Side-chain replacements in a nanobody designed against a BolA-like protein

The nanobody covered a mostly helical surface of a eumetazoan BolA-like protein, where a patch of nonpolar residues lay among acidic and basic side chains. All structures and changes in binding described here were predicted by computation, and none was measured.

Target sequence: MATEEKPIETAILKVLKEKLQPKHLEVINESYMHNVPKGAETHFKVYIVADEFESMTLIKRHRLVNGILKEALDWKFPHALSIDAKSTSQWDPNYATEKSPNCKGGFGK

Starting nanobody: QVQLQESGGGLVQAGGSLRLSCTTSGFTHSYFIGSWFRQAPGEEREFVGRIFWFLGTTRYADSVKGRFTISRDNAKNTFYLQMNSLKTEDTAVYYCAAFDILDEEYYWGQGTQVTVSS

Predicted complex (target, then binder):
């Protein structure tokens, strides 16, 4: 616990920044919502905005992000990963944070 | 239409080297995983290694780590399997494959024989 501060979260951030050069990226550890040990890194939500997504359907965006992370993380890939992937034209930075508390876990797709 | 064709197989002495090529055609993007598999007579197909084309990262089966290397040449639409320090147990038909990540489709080559003699 005290030896590493967020190895999986940090790895997800690094890989997605390097490979997709997103305009916006949030990586949220949602493991605390589940019956797991303190400090676990088993459940994540990724919110990512990138120009590359403009030409892709939502399914293809999810497949790409999953494919990149599975390849980069291998055995460290989290137990659960939900992805919200938008193109830059779909992104409204002004509204991303104004949701009720109940909306966070319910969008894990 | 996506097609893959292996080449470069043949007979080689143990301890020797051989390079296989997988020429691809018909891909419209770079988000695919190129893989090598092999199958010896009477055995199941065995994963050898793969390359994520977009990222350039590679992975290998434990039985070939340190001896086999996968690389790509984007200009020739080709990825390779460099096999060094060959052993008689490496004798098999080698297949290349590609998995299109966006469409979730697999494509396979026809196979090429590699025979390692003692």
């Amino acid at each position: 616990m005290a030896t590493e501060e967020k190895p999986i979260e940090t790895a997800i951030l690094k890989v997605l920044k390097e490979k997709l050069q997103p305009k916006h990226l949030e990586v949220i550890n949602e493991s605390y919502m589940h019956n797991v040990p303190k400090g676990a890194e088993t459940h994540f939500k990724v919110y990512i905005v990138a120009d590359e997504f403009e030409s892709m359907t939502l399914i293809k965006r999810h497949r790409l992000v999953n494919g990149i992370l599975k390849e980069a993380l291998d055995w460290k890939f989290p137990h659960a990963l939900s992805i919200d992937a938008k193109s830059t034209s779909q992104w409204d930075p002004n509204y991303a944070t104004e949701k009720s508390p109940n909306c966070k876990g319910g969008f894990g797709k | 239409q996506v097609q893959l064709q292996e080449s470069g197989g043949g007979l080689v002495q143990a301890g020797g080297s051989l390079r296989l090529s997988c020429t691809t055609s018909g891909f419209t993007h770079s988000y695919f995983i190129g893989s090598w598999f092999r199958q010896a007579p009477g055995e199941e197909r065995e994963f050898v290694g793969r390359i994520f084309w977009f990222l350039g990262t590679t992975r290998y089966a434990d039985s070939v780590k340190g001896r086999f290397t996968i690389s790509r040449d984007n200009a020739k639409n080709t990825f390779y399997l460099q096999m060094n320090s060959l052993k008689t147990e490496d004798t098999a038909v080698y297949y290349c494959a590609a998995f299109d990540i966006l469409d979730e489709e697999y494509y396979w080559g026809q196979g090429t024989q590699v025979t390692v003699s003692s």

Residues were numbered sequentially along each chain, not by an antibody scheme, and belong to the nanobody unless marked as the target's. Initially, Y31 in CDR1 hydrogen-bonded to target E52 and rested against target M56 and L64. In CDR2, R50, F52, L55, T57 and R59 surrounded target E71. CDR3 residues I101 to E104 met target K60, R63 and L64. Each mutant was made from and compared with the reference, meaning the best design up to that point.

Combining R50L and R59Y in CDR2 with L102A in CDR3 greatly reduced predicted binding. Both arginines had formed salt bridges with target E71, and R59 another with target D74, while L102 had lain against target K60 and L64. The mutant could not be placed reliably, so the lost charge pairing and nonpolar bulk were only plausible causes.

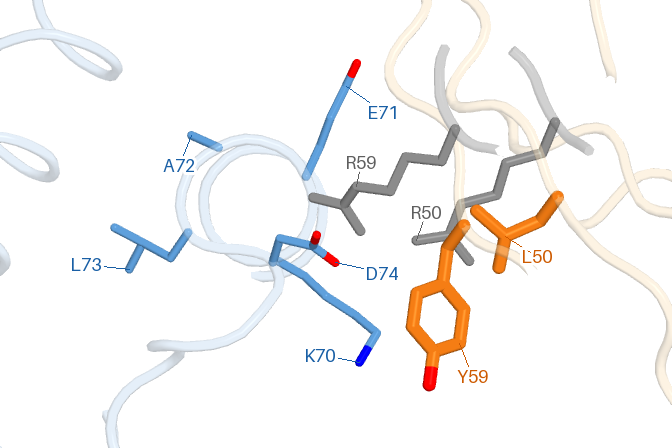
R59Y and R50L near target K70 to D74, with old side chains in gray, new ones in orange and target residues in blue. These views use one predicted model apiece and draw its polar contacts as dashes; only those that persist from model to model count as bonds in the text.

A mutant carrying Y31W, R59Y and E104R was much less likely to bind, by the model, and had no dependable binding geometry. E104 had paired with target R63, so an arginine there would be expected to repel its former partner. The tyrosine that bonded to target E52 and the charge of R59 were also gone.

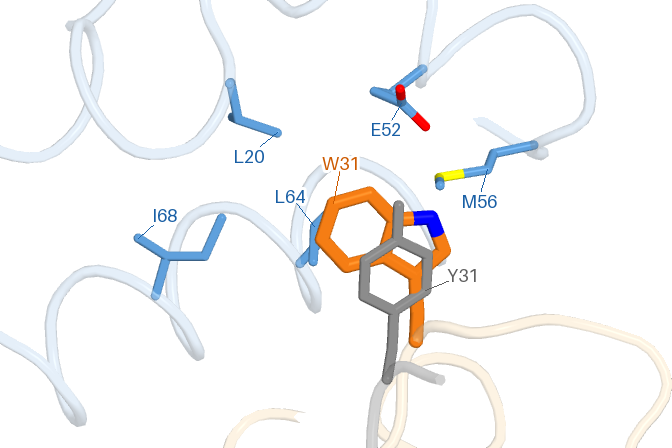
Y31W beside target L20, E52, M56, L64 and I68.

T57S in CDR2 with D103E in CDR3 was predicted to be beneficial. Serine kept the hydrogen bond to target E71, and the longer glutamate kept the salt bridge with target K60. Elsewhere, F54 gained contact with target L20. These conservative replacements may have eased the fit while preserving its chemistry, and both entered the reference.

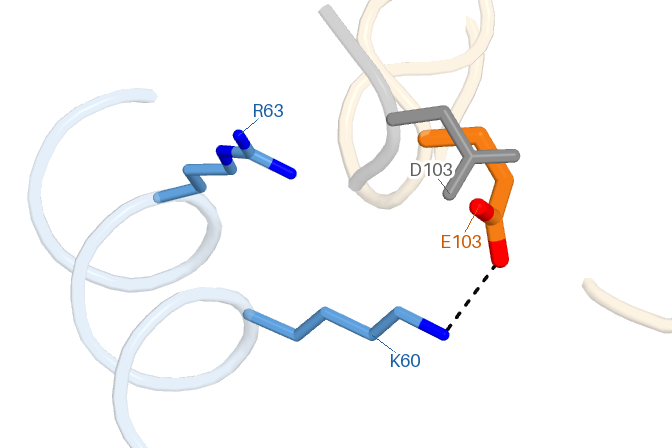
D103E with target K60 and R63.

With R50K, F54Y and E104D, predicted binding fell sharply. No reliable complex emerged, although both charges were conserved. The shorter lysine and aspartate may have reached target E71 and R63 less well, and tyrosine added a hydroxyl to a ring that had nestled against target K19, L20 and I68.

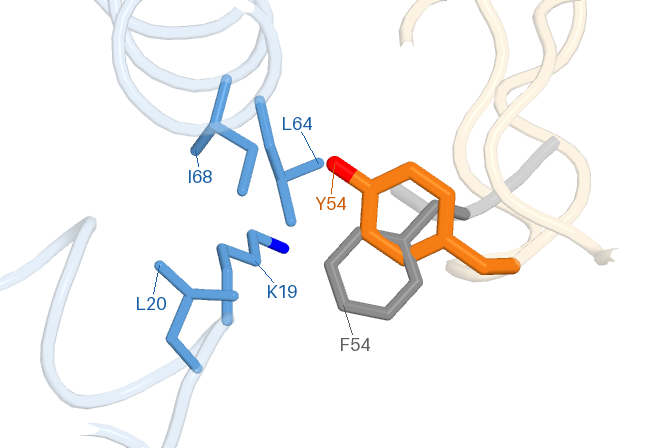
F54Y near target K19, L20, L64 and I68.

S30N and I33V in CDR1, together with I101L in CDR3, reduced predicted binding. Neither CDR1 position touched the target consistently before or after. I101 had leaned on target R63, whereas leucine met target G67 instead, so the different branching may have mattered.

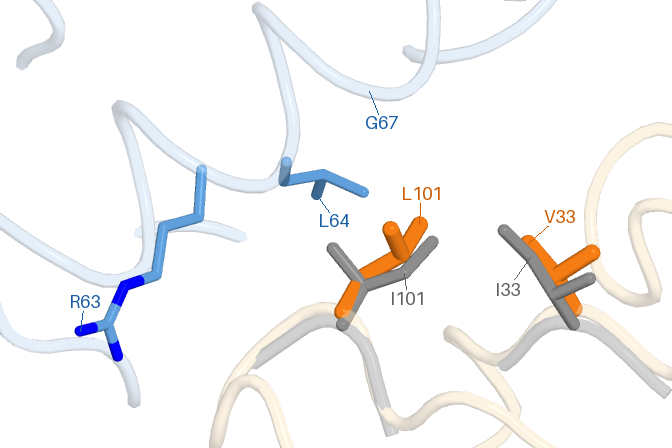
I101L and I33V with target R63, L64 and G67.

S30I, W53I and Y106D, one in each CDR, improved predicted binding and were carried forward. None of these positions made lasting contact with the target in either form. L102 regained the contact with target L64 seen in the starting design, but the contacts did not otherwise explain the result.

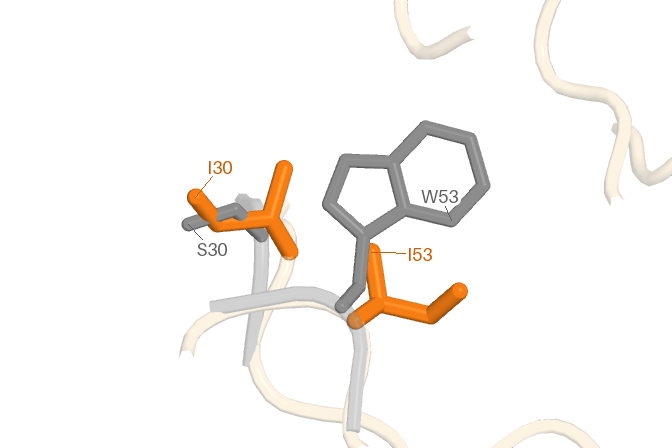
S30I and W53I, with no target residue near enough to be drawn.

The combination of R50G, R59P and I101L was predicted to be deleterious. The arginine salt bridges to target E71 and D74 disappeared and the nanobody shifted, leaving proline grazing target E18 and K19 and L101 against target L64 and G67. I33 now reached target E71, but Y31 lost its hydrogen bond to target E52. The arginines may have helped to orient this reference.

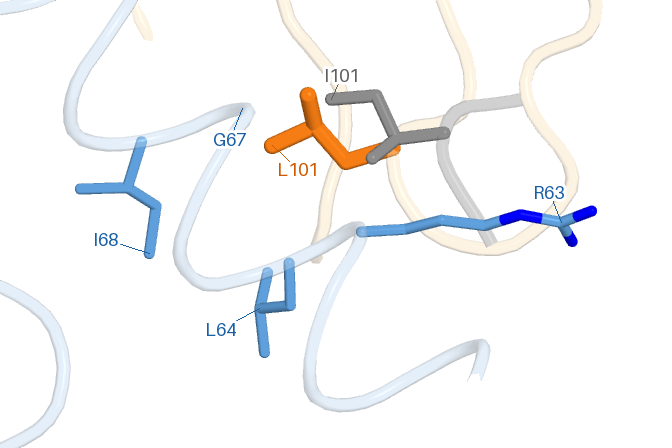
I101L among target R63, L64, G67 and I68.

Replacing two aromatic residues, through Y31L and F52S, strongly reduced predicted binding. Leucine could not supply the tyrosine's hydrogen bond to target E52, and serine lacked the ring that had covered target G67, I68 and E71. With no trustworthy placement of the mutant, either loss could have been responsible.

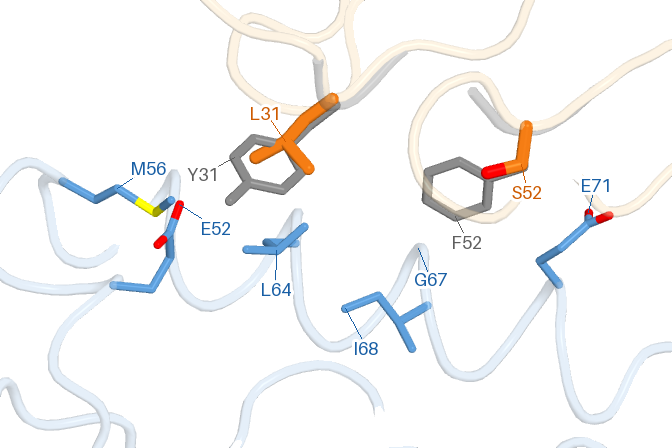
Y31L and F52S overlaid on the reference pose, with target E52, M56, L64, G67, I68 and E71.

I33V, E103D and E104L made the nanobody far less likely to bind, by the model. Aspartate still paired with target K60. Leucine remained against target R63 but could form no salt bridge, and I101 lost touch with that arginine. The weakened hold on target R63 was a likely contributor, though it was not tested alone.

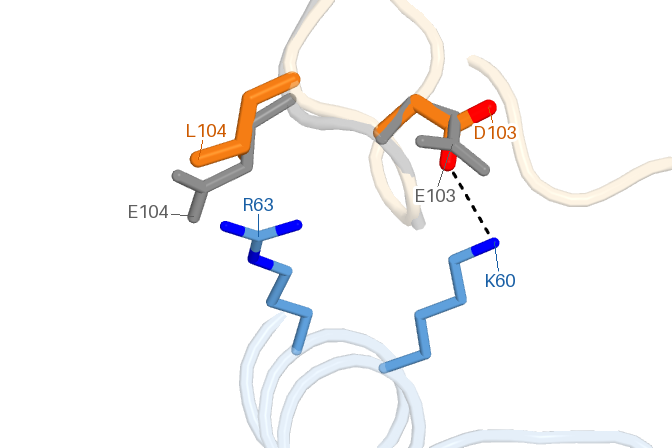
E103D and E104L facing target K60 and R63.

Predicted binding was greatly reduced by the CDR2 pair R50K and R59Y. Neither new side chain engaged the target steadily, so the salt bridges to target E71 and D74 were lost despite the charge on lysine. Y31 also lost its bond to target E52, while F52 and F54 parted from target G67 and K19, respectively. This suggested that the arginines supported the wider interface in this reference.

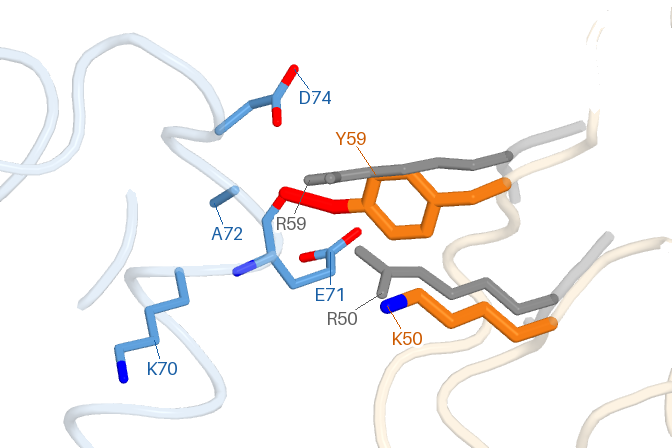
R59Y and R50K near target K70, E71, A72 and D74.

F54G, L55R and L102S were together predicted to be strongly deleterious. F54 and L55 had both lain against target K19 and I68, and L102 against target K60 and L64. The model found no convincing complex. Stripping nonpolar surface from two loops, and putting a positive charge near target K19, may both have contributed.

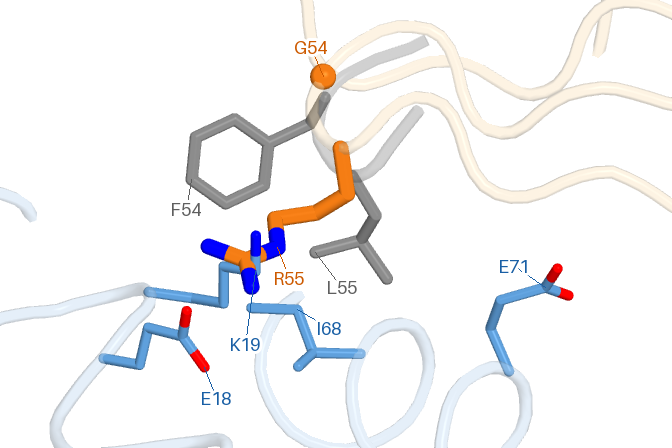
L55R and F54G overlaid on the reference pose, with target E18, K19, I68 and E71.

The mutant with Y31F, F52G and F54M was less likely to bind, by the model. Phenylalanine kept the tyrosine's packing but not its hydrogen bond to target E52. Glycine scarcely reached target E71, and methionine met target K19 but no longer target I68. I53 moved onto target G67 and I68 and bonded through its backbone to target E71, apparently too little compensation, as R50 and R59 both lost their salt bridges to that glutamate.

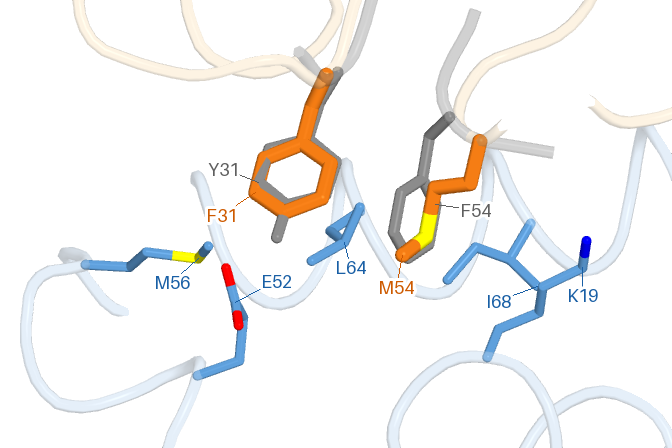
Y31F and F54M with target K19, E52, M56, L64 and I68.

L55T, R59N and E103Q brought a large reduction in predicted binding, and the mutant's position on the target was uncertain. The neutral amides could not reproduce the salt bridges of R59 with target E71 and D74, or of E103 with target K60. Threonine also offered less nonpolar surface where leucine had met target K19, I68 and E71.

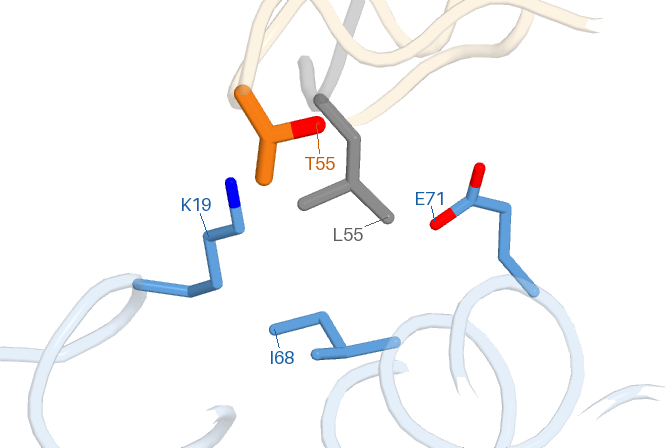
L55T beside target K19, I68 and E71.

When F52R, R59Y and L102D were combined, predicted binding dropped steeply. No dependable structure was obtained. Besides removing the R59 salt bridges, the replacements put charges where F52 had covered target G67 and I68 and where L102 had met target L64, nonpolar sites at which burying a charge would probably be costly.

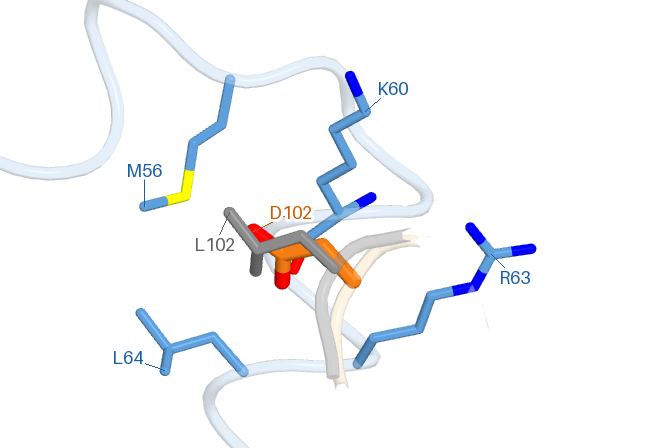
L102D overlaid on the reference pose, with target M56, K60, R63 and L64.

The CDR2 replacements F52Y, L55N and R59G were predicted to be highly deleterious. They added polar groups at two positions that had touched target I68 and removed the side chain bridging target E71 and D74. The mutant had no well-defined placement, so these effects could not be separated.

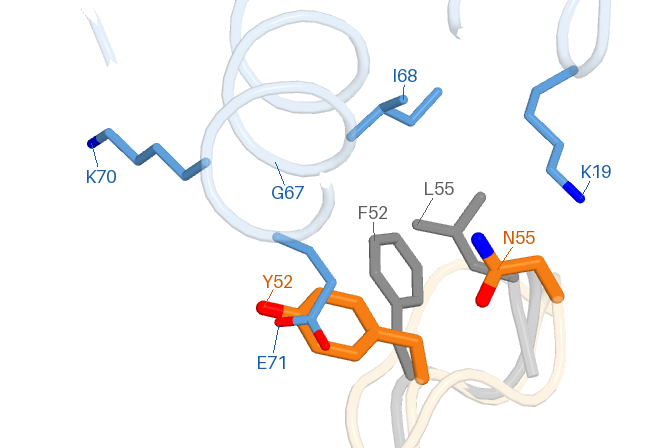
F52Y and L55N overlaid on the reference pose, with target K19, G67, I68, K70 and E71.

With I33D, F52T and S57K, the nanobody was more likely to bind, by the model, and this mutant became the reference. Threonine hydrogen-bonded to target E71, and lysine bonded to the backbone of the same residue. F54 took up contact with target L64 and G67, the latter formerly covered by F52, and exchanged its packing against target K19 for a backbone hydrogen bond. L55 left target K19, and R50 lost its salt bridge. The rearranged loop seemingly outweighed these losses and the like charge that D33 brought close to target E71.

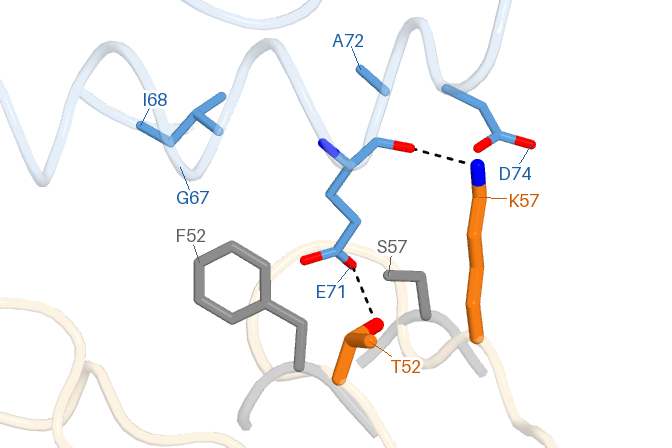
F52T and S57K with target G67, I68, E71, A72 and D74.

Y31F, L55G and K57R greatly reduced predicted binding. Arginine bonded to the backbone of target E71 and A72 and reached target D74, and D33 no longer lay close to target E71. However, F31 lacked the hydrogen bond to target E52, and glycine only brushed target E71, losing the leucine's packing and backbone bond. F54 also slipped from target L64 back against target K19, suggesting a loosened CDR2.

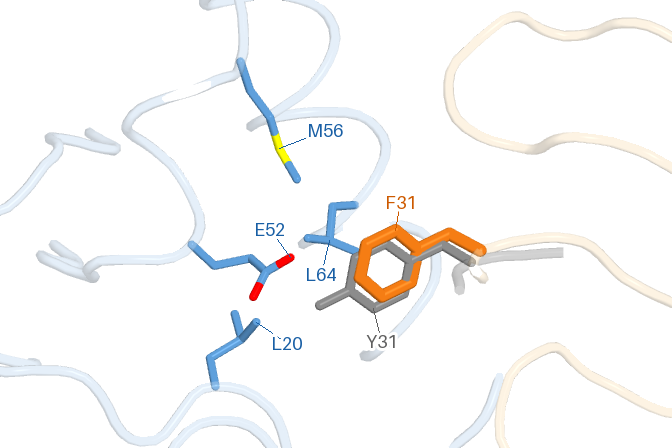
Y31F beside target L20, E52, M56 and L64.

T52R with L55N was predicted to be deleterious. Arginine touched target E71 but neither formed a salt bridge nor kept the threonine's hydrogen bond. Asparagine added a bond to the backbone of target E71 but gave up contact with target A72, while K57 lost its own bond to that backbone. Fit around the glutamate thus seemed to matter more than added positive charge.

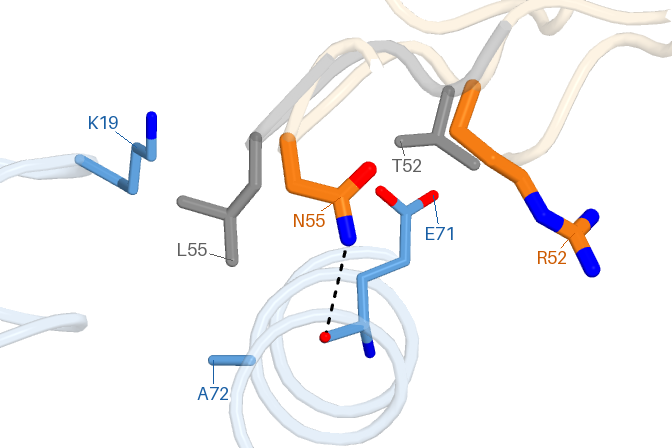
L55N and T52R near target K19, E71 and A72.

The best design overall carried S30I, I33D, F52T, W53I, T57K (by way of serine), D103E and Y106D. Its predicted binding was greatly improved over the start, and its interface was modelled with moderate confidence.

Final nanobody: QVQLQESGGGLVQAGGSLRLSCTTSGFTHIYFDGSWFRQAPGEEREFVGRITIFLGKTRYADSVKGRFTISRDNAKNTFYLQMNSLKTEDTAVYYCAAFDILEEEDYWGQGTQVTVSS

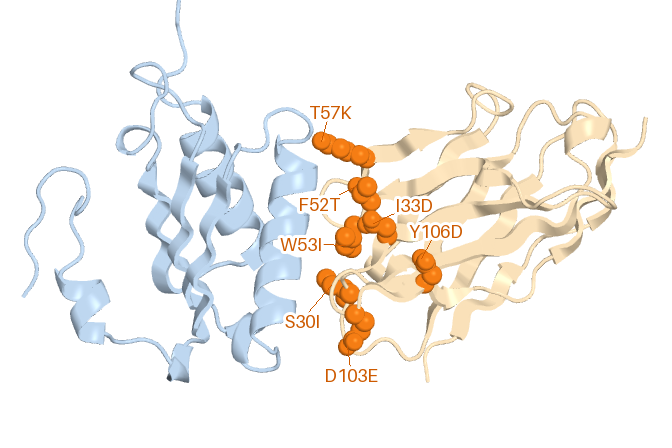
The whole final complex, with the target in pale blue, the nanobody in pale orange and side chains that differ from the start as orange spheres.

The predictions favored a binder that wrapped CDR2 around target E71, using hydrogen bonds from T52, K57 and the backbone of F54, L55 and G56. They also favored bulky nonpolar side chains nearby: F54 over target L64, G67 and I68, L55 against target E71 and A72, and L102 against target M56, K60 and L64. Tyrosine was preferred at position 31, where it bonded to target E52, and glutamates at 103 and 104, where they paired with target K60 and R63. R50 and R59 appeared important in the earlier arrangement but were not part of the final interface.

The model disfavored mutants that removed the Y31 hydroxyl, neutralized or reversed the acids at 103 and 104, or put small or polar residues at 54, 55 or 102. At position 52, threonine was the only substitute for phenylalanine found in an improved mutant. Because every mutant combined replacements, these preferences remained inferences about combinations rather than isolated effects of single residues.